The target is a bacterial DUF6036 domain-containing protein.

Target sequence: MELHSIEEIAKVLNAEKIRYIVVGGLAVNAHGYQRFTNDIDLVISLEPDNIRRALYALISIGYNPSVPISPEDFAVAENRATWHEEKSMLVLKLWSDSHRRTPINVFIREPFDFDAEWEKVIYTAMGDVAKIPILSYNALIRMKEEAGREKDLLDISALRKLDPYRS

Starting nanobody, numbered sequentially along the chain: DVQLVESGGGVVQPGGSLRLSCVASGYTLSDYFMGWYRQAPGKEREKVAHITGGGFTLYADSAKGRFTISRDESKNTVYLQMNSLRPEDTAAYYCRAVDYLTGTDYWGQGTLVTVSS

The two are predicted to dock like this:
Amino acid sequence: MELHSIEEIAKVLNAEKIRYIVVGGLAVNAHGYQRFTNDIDLVISLEPDNIRRALYALISIGYNPSVPISPEDFAVAENRATWHEEKSMLVLKLWSDSHRRTPINVFIREPFDFDAEWEKVIYTAMGDVAKIPILSYNALIRMKEEAGREKDLLDISALRKLDPYRS
Amino acid sequence: DVQLVESGGGVVQPGGSLRLSCVASGYTLSDYFMGWYRQAPGKEREKVAHITGGGFTLYADSAKGRFTISRDESKNTVYLQMNSLRPEDTAAYYCRAVDYLTGTDYWGQGTLVTVSS
């Protein structure tokens, strides 16, 4: 994962006023636990207009879906339900020759109430980007508790150790 | 051993500004989680802001829009720029470093900030 790629992604999404929340390993890093992570994991508002604008924005900086799914295909709720039910798909992966070390995963289902968490996002800054919306600490912990993998439990432990004075 | 030395505290009027500095010795800033914390009399210590080894910053709700955490690698220094200060910002301010590798926790001695007319 490269800093320049994170900046370009955040800049284009912010310029297009996309409703998106960074989750996963990058969110863990922003909350204080610096550990290796490859991907940028995004939860976006699954309203059709937000989907189309988000995916076309990422395409505009060189990203392409890893499977033949267009932004218009993604915008159809029935398609996303089918991909989840029949193919056990959780995310649409995007890749770029210009950002080869920074693949993007876009969730095809909301892992939490998006509108509720959008009101609670924590903004971090990095490099030249002033506002990157990050999943709130408590929601990040809950999401990792629900996933329950060994790496998720390690992330929870590390985050709690780093933040005993959280307000 | 790692040592943290805070400076820049003092007495200011409401609406004023102060810049706190935390000079770190014995390590490279990118190897550490760095944060500013404060404790008012009779209250529990609370986080104000942090900056990660990778450069991510986060702020407590009470600090957002008014305070800025930053670092200067060449001076091994972490800063807290505090603008639009309020009486409720009166506290002892502490610099903290956590070694990512060992988890060892280091605290400075604190610098006092008083906001009053």

All structures and effects on binding described here came from a prediction model, not from laboratory measurements.

## Variant 1: F56Y

Our model suggested that F56Y, in the binder's CDR2, severely hindered recognition of the target. F56 had rested against target residues L26, N29, A30, T124 and M126, and the variant could not be placed reliably. This largely greasy patch may have offered no partner for tyrosine's hydroxyl. The starting design remained the template.

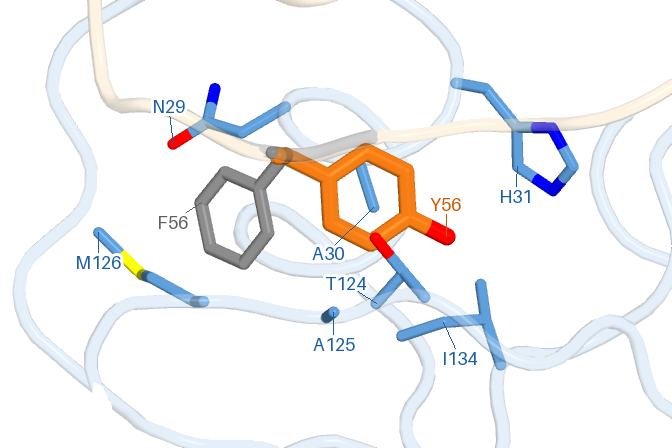
F56Y laid onto the earlier pose near target A30, T124 and M126, with the old side chain gray, the new one orange and target residues blue. These views use one predicted model apiece and draw its polar contacts as dashes; the text counts only contacts that most of the models share.

## Variant 2: G55A

Through G55A, also in CDR2, the binder's predicted affinity fell. G55 had only grazed target A125 and M126, and the alanine version had no dependable pose. Such light contact explains little, though the loop may have needed glycine's backbone freedom.

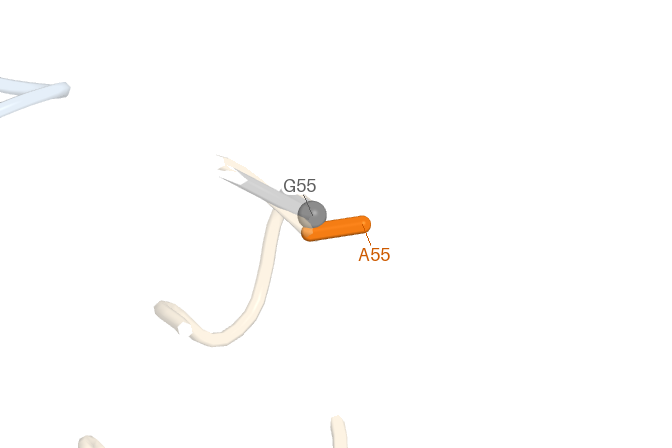
G55A, with no target residue close enough to be drawn.

## Variant 3: F33N

With F33N in CDR1, modelled binding went down. The binder's F33 had lain against target G32 and L162, and with asparagine the model could not settle on an arrangement. A small polar amide was probably a poor substitute for that hydrophobic ring.

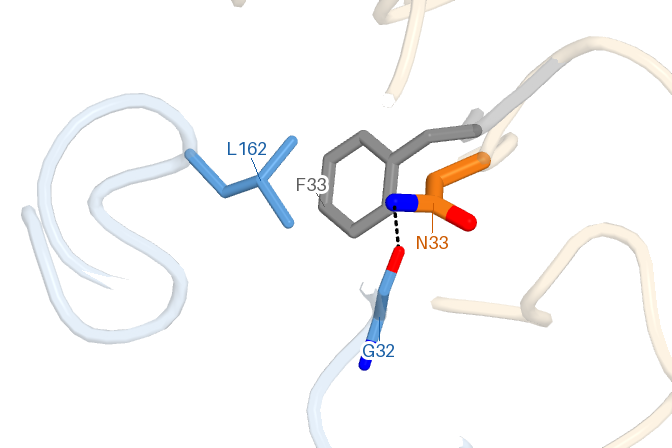
F33N beside target G32 and L162.

## Variant 4: G54T, F56M and T57R

Given G54T, F56M and T57R together in CDR2, predicted binding rose. G54 had only brushed target Q34 and M126, whereas T54 packed against Q34 and hydrogen-bonded to it. M56 touched the same residues as the phenylalanine. R57 kept the backbone hydrogen bonds to target T124 and A125, while adding packing on A125 and a hydrogen bond to the backbone of G127.

The new polar contacts plausibly helped, but no single swap could be credited. All three entered the template.

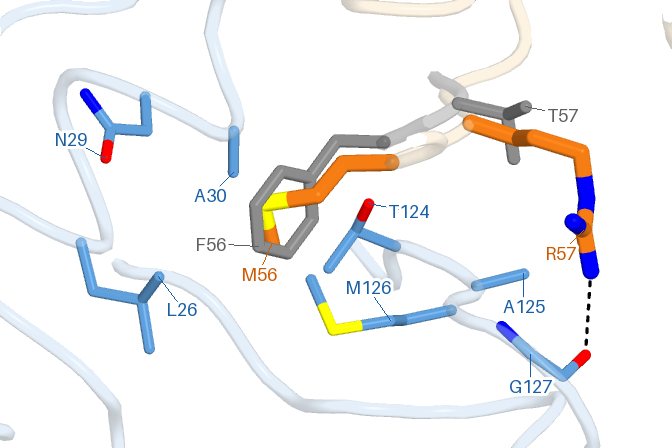
F56M and T57R near target L26, A30 and T124 through G127.

## Variant 5: G53Y, R57Y and Y100F

The model suggested that combining G53Y and R57Y in CDR2 with Y100F in CDR3 greatly impaired recognition. In the template, G53's backbone had hydrogen-bonded to target Q34, Y100 had leaned on Q34, and R57 had held A125 and the backbones of T124 and G127. No trustworthy pose emerged. A ring in place of glycine may have crowded the loop, but the effects could not be separated.

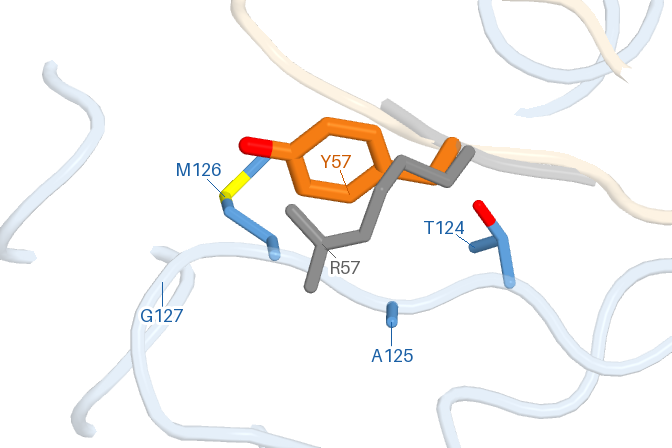
R57Y alongside target T124, A125, M126 and G127.

## Variant 6: H50L

Modifying CDR2 through H50L made the expected affinity fall steeply. H50 had hydrogen-bonded to the backbone of target A30 and packed against H31. Leucine's side chain cannot form that bond, which may be why the variant found no convincing position on the target.

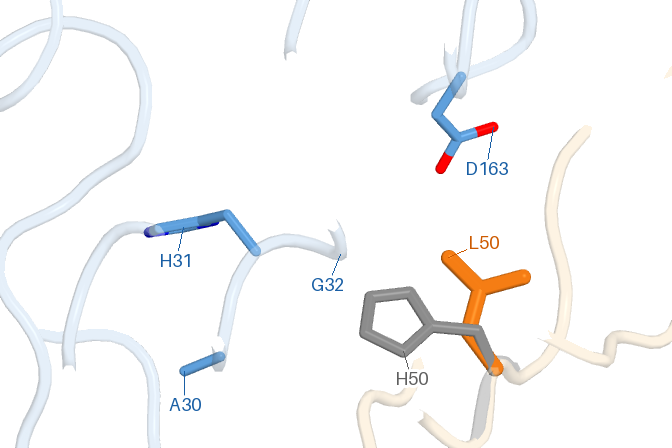
H50L laid onto the earlier pose near target A30, H31, G32 and D163.

## Variant 7: L58Y

With L58Y in CDR2, computed binding went far down. L58 had sat against target H31 and I122, and the tyrosine version could not be placed with confidence. Its hydroxyl may have been hard to accommodate beside the hydrophobic I122.

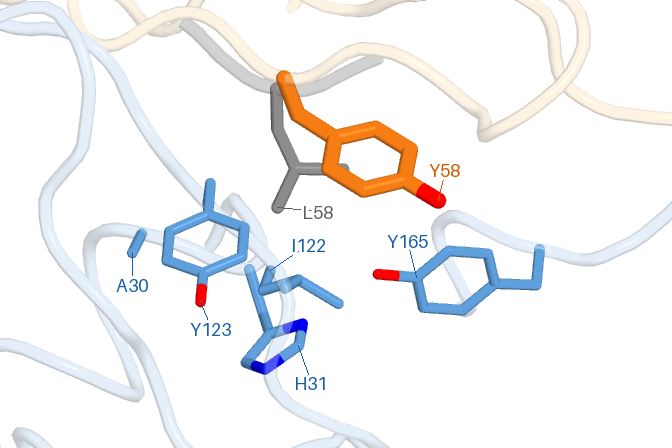
L58Y near target H31, I122 and Y165.

## Variant 8: Y100T

Given Y100T in CDR3, predicted binding dropped. Threonine still packed against target Q34, as tyrosine had, while elsewhere the binder's L58 lost touch with target H31. These small changes did not clearly explain the decline. The template from variant 4 stayed in place.

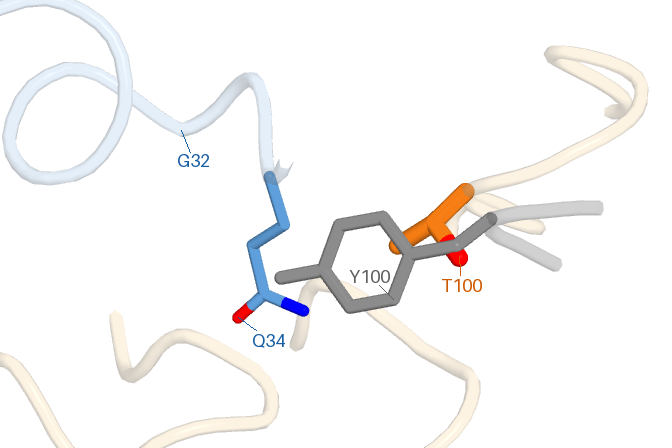
Y100T beside target G32 and Q34.

## Variant 9: M56W

Our model suggested that M56W enhanced recognition of the target. Tryptophan kept methionine's contacts with target L26, N29, A30, T124 and M126, and reached further to I6, I132 and I134. The binder's L58 gained packing on T124, although R57 lost its backbone hydrogen bond there. The broad indole ring plausibly covered more of the hydrophobic patch, and W56 joined the template.

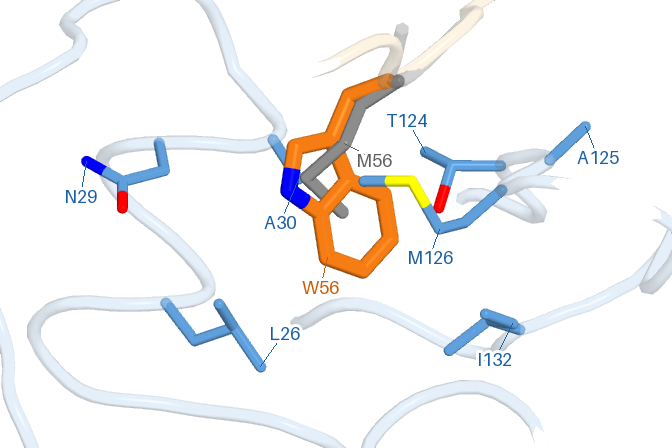
M56W among target L26, A30, T124, M126 and I132.

## Variant 10: W56I

Through W56I, the predicted affinity held roughly steady. Of tryptophan's target partners, isoleucine retained only N29, A30 and M126. Target D163 meanwhile lost contact with the binder's K47 and gained it with F33. The contacts did not explain why so much lost packing cost so little. The template kept W56.

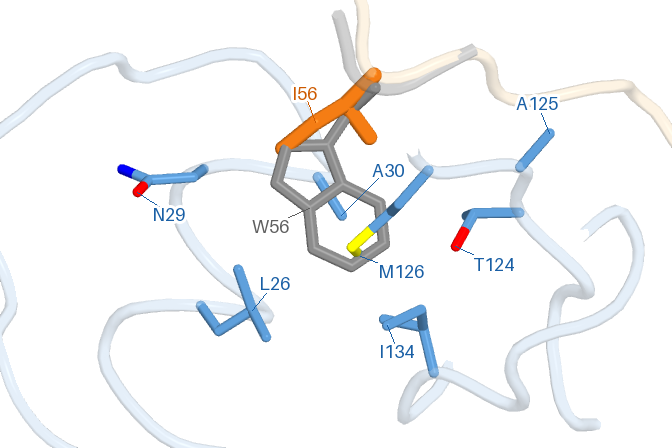
W56I near target N29, A30 and M126.

## Variant 11: S30T, F33W and L58V

With S30T and F33W in CDR1 plus L58V in CDR2, modelled binding went sharply down. S30 had grazed target Q34, while T30 made no stable contact. W33 kept target G32 and L162, and V58 kept I122 and T124 but lost H31.

The binder's Y100 picked up target Y33, but its framework suffered: Y37 and K47 let go of target D163, and R45 of Y165. Those losses may have driven the drop, though no one swap could be blamed.

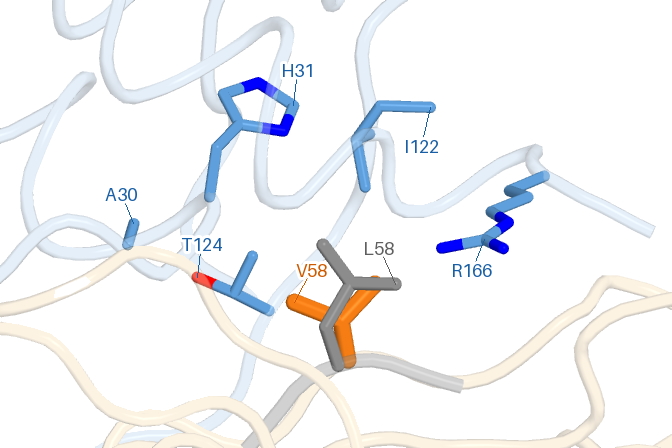
L58V near target H31, I122 and T124.

## Variant 12: L58F

Given L58F, predicted binding rose. The pose shifted, with F58 keeping target I122 and trading H31 and T124 for Y165. The binder's Y37 left target D163 and Y165 for S167, and F33 gained P164. Framework R45 also left Y165, ending up near the like-charged target R166.

A nonpolar ring seemed to suit the space between I122 and Y165. Tyrosine's poor showing here, albeit on an earlier template, pointed to the hydroxyl rather than the ring as the problem. F58 was carried forward.

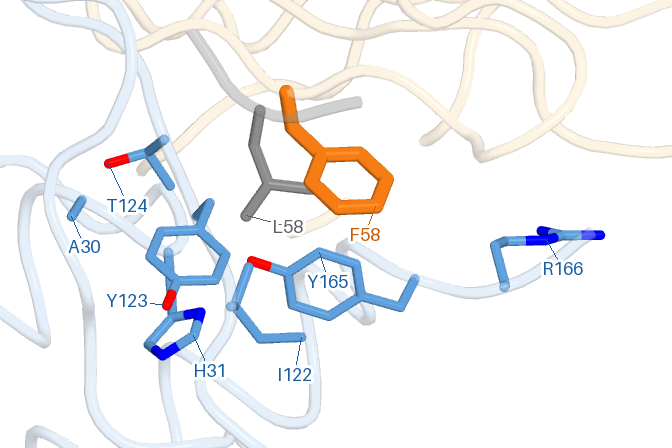
L58F near target H31, I122, T124 and Y165.

## Variant 13: W56L

The model suggested that W56L strongly hindered recognition. W56 had covered target L26, N29, A30, T124, M126, I132 and I134, and the leucine version had no reliable pose. Size alone could not account for this, since isoleucine had been tolerated. Side-chain shape or the template's shifted pose may have mattered.

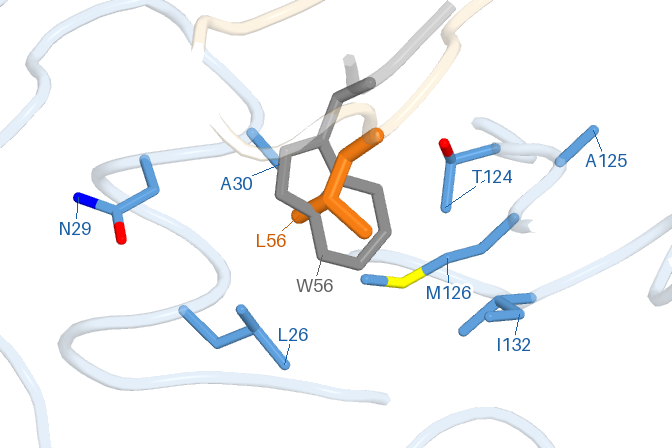
W56L among target L26, A30, M126 and I132.

## Variant 14: Y100R

Through Y100R, the expected affinity stayed about level. Y100 had packed against target Y33 and Q34, and arginine kept only Q34. The binder's F33 also lost target G32, and T54 lost its hydrogen bond to Q34. The aromatic ring at position 100 was apparently dispensable here, but the template was left unchanged.

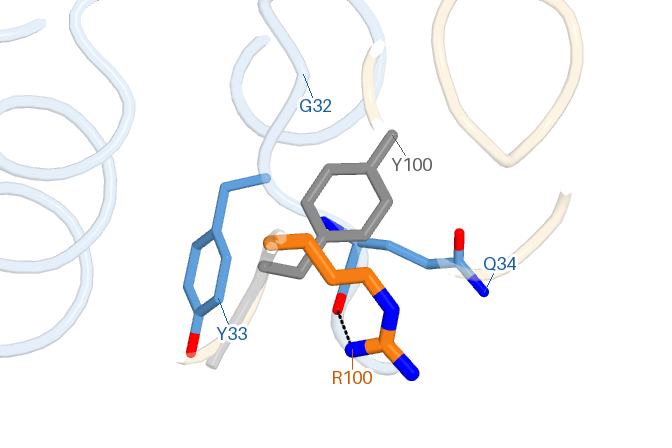
Y100R beside target G32, Y33 and Q34.

## Variant 15: F33M, H50L and T54H

With F33M, H50L and T54H together, computed binding went down by a wide margin. F33 had packed on target G32, L162 and P164, whereas methionine only skimmed H31, G32 and L162. L50 lost histidine's contact with target Y165, while H54 still packed against and hydrogen-bonded to Q34. The binder's Y37 and T52 also lost target S167 and G32, respectively.

H50L had been damaging alone on an earlier template, making it a suspect, though the other swaps may have contributed.

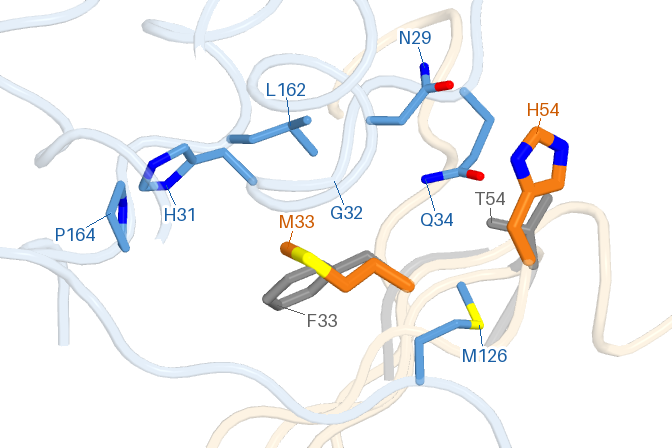
F33M and T54H near target G32, Q34, L162 and P164.

## Variant 16: Y100T

Given Y100T on the template now carrying W56 and F58, predicted binding rose. Threonine gave up tyrosine's packing on target Y33 and Q34 and only brushed G32, so the contacts did not explain the gain. The same swap had hurt in variant 8, which suggests that its effect depended on the surrounding residues and pose. T100 was kept.

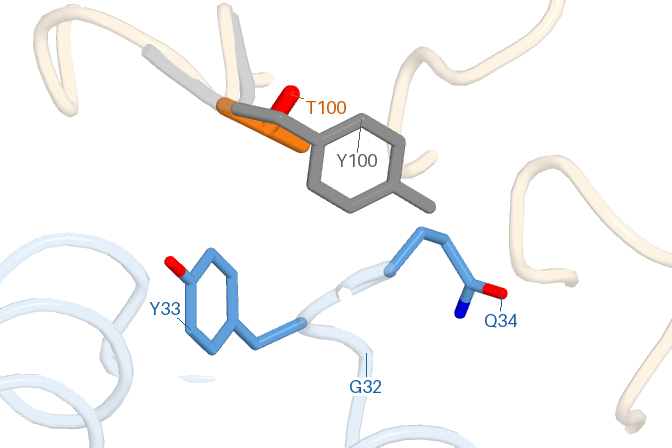
Y100T near target G32, Y33 and Q34.

## What this target wants

Variant 16 was the best design overall, carrying G54T, F56W, T57R, L58F and Y100T. It was predicted to bind far better than the starting nanobody, with a confidently modelled interface.

Final sequence: DVQLVESGGGVVQPGGSLRLSCVASGYTLSDYFMGWYRQAPGKEREKVAHITGTGWRFYADSAKGRFTISRDESKNTVYLQMNSLRPEDTAAYYCRAVDTLTGTDYWGQGTLVTVSS

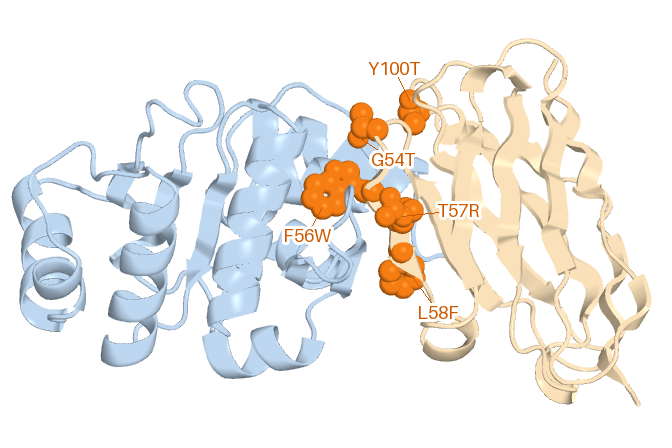
The final complex, with the target pale blue, the binder pale orange and side chains that differ from the start as orange spheres.

The predictions favored an interface built around CDR2. They preferred tryptophan at binder position 56, over target L26, A30, T124, M126 and I132, and phenylalanine at 58, between target I122 and Y165. Alongside these, T54 hydrogen-bonded to target Q34 and R57 to the backbones of A125 and G127, though neither swap was tested alone.

The model also favored keeping the binder's G55, H50 against target Y165, and F33 against target G32, L162 and P164. The target's tail was held by framework Y37, R45 and K47 and by CDR3's R96 and V98, with D105 forming a salt bridge to target R166. Position 100 needed little contact, and threonine helped there only on the later template.

The predictions argued against tyrosine at 56 or 58, leucine at 50 or 56, alanine at 55 and asparagine at 33.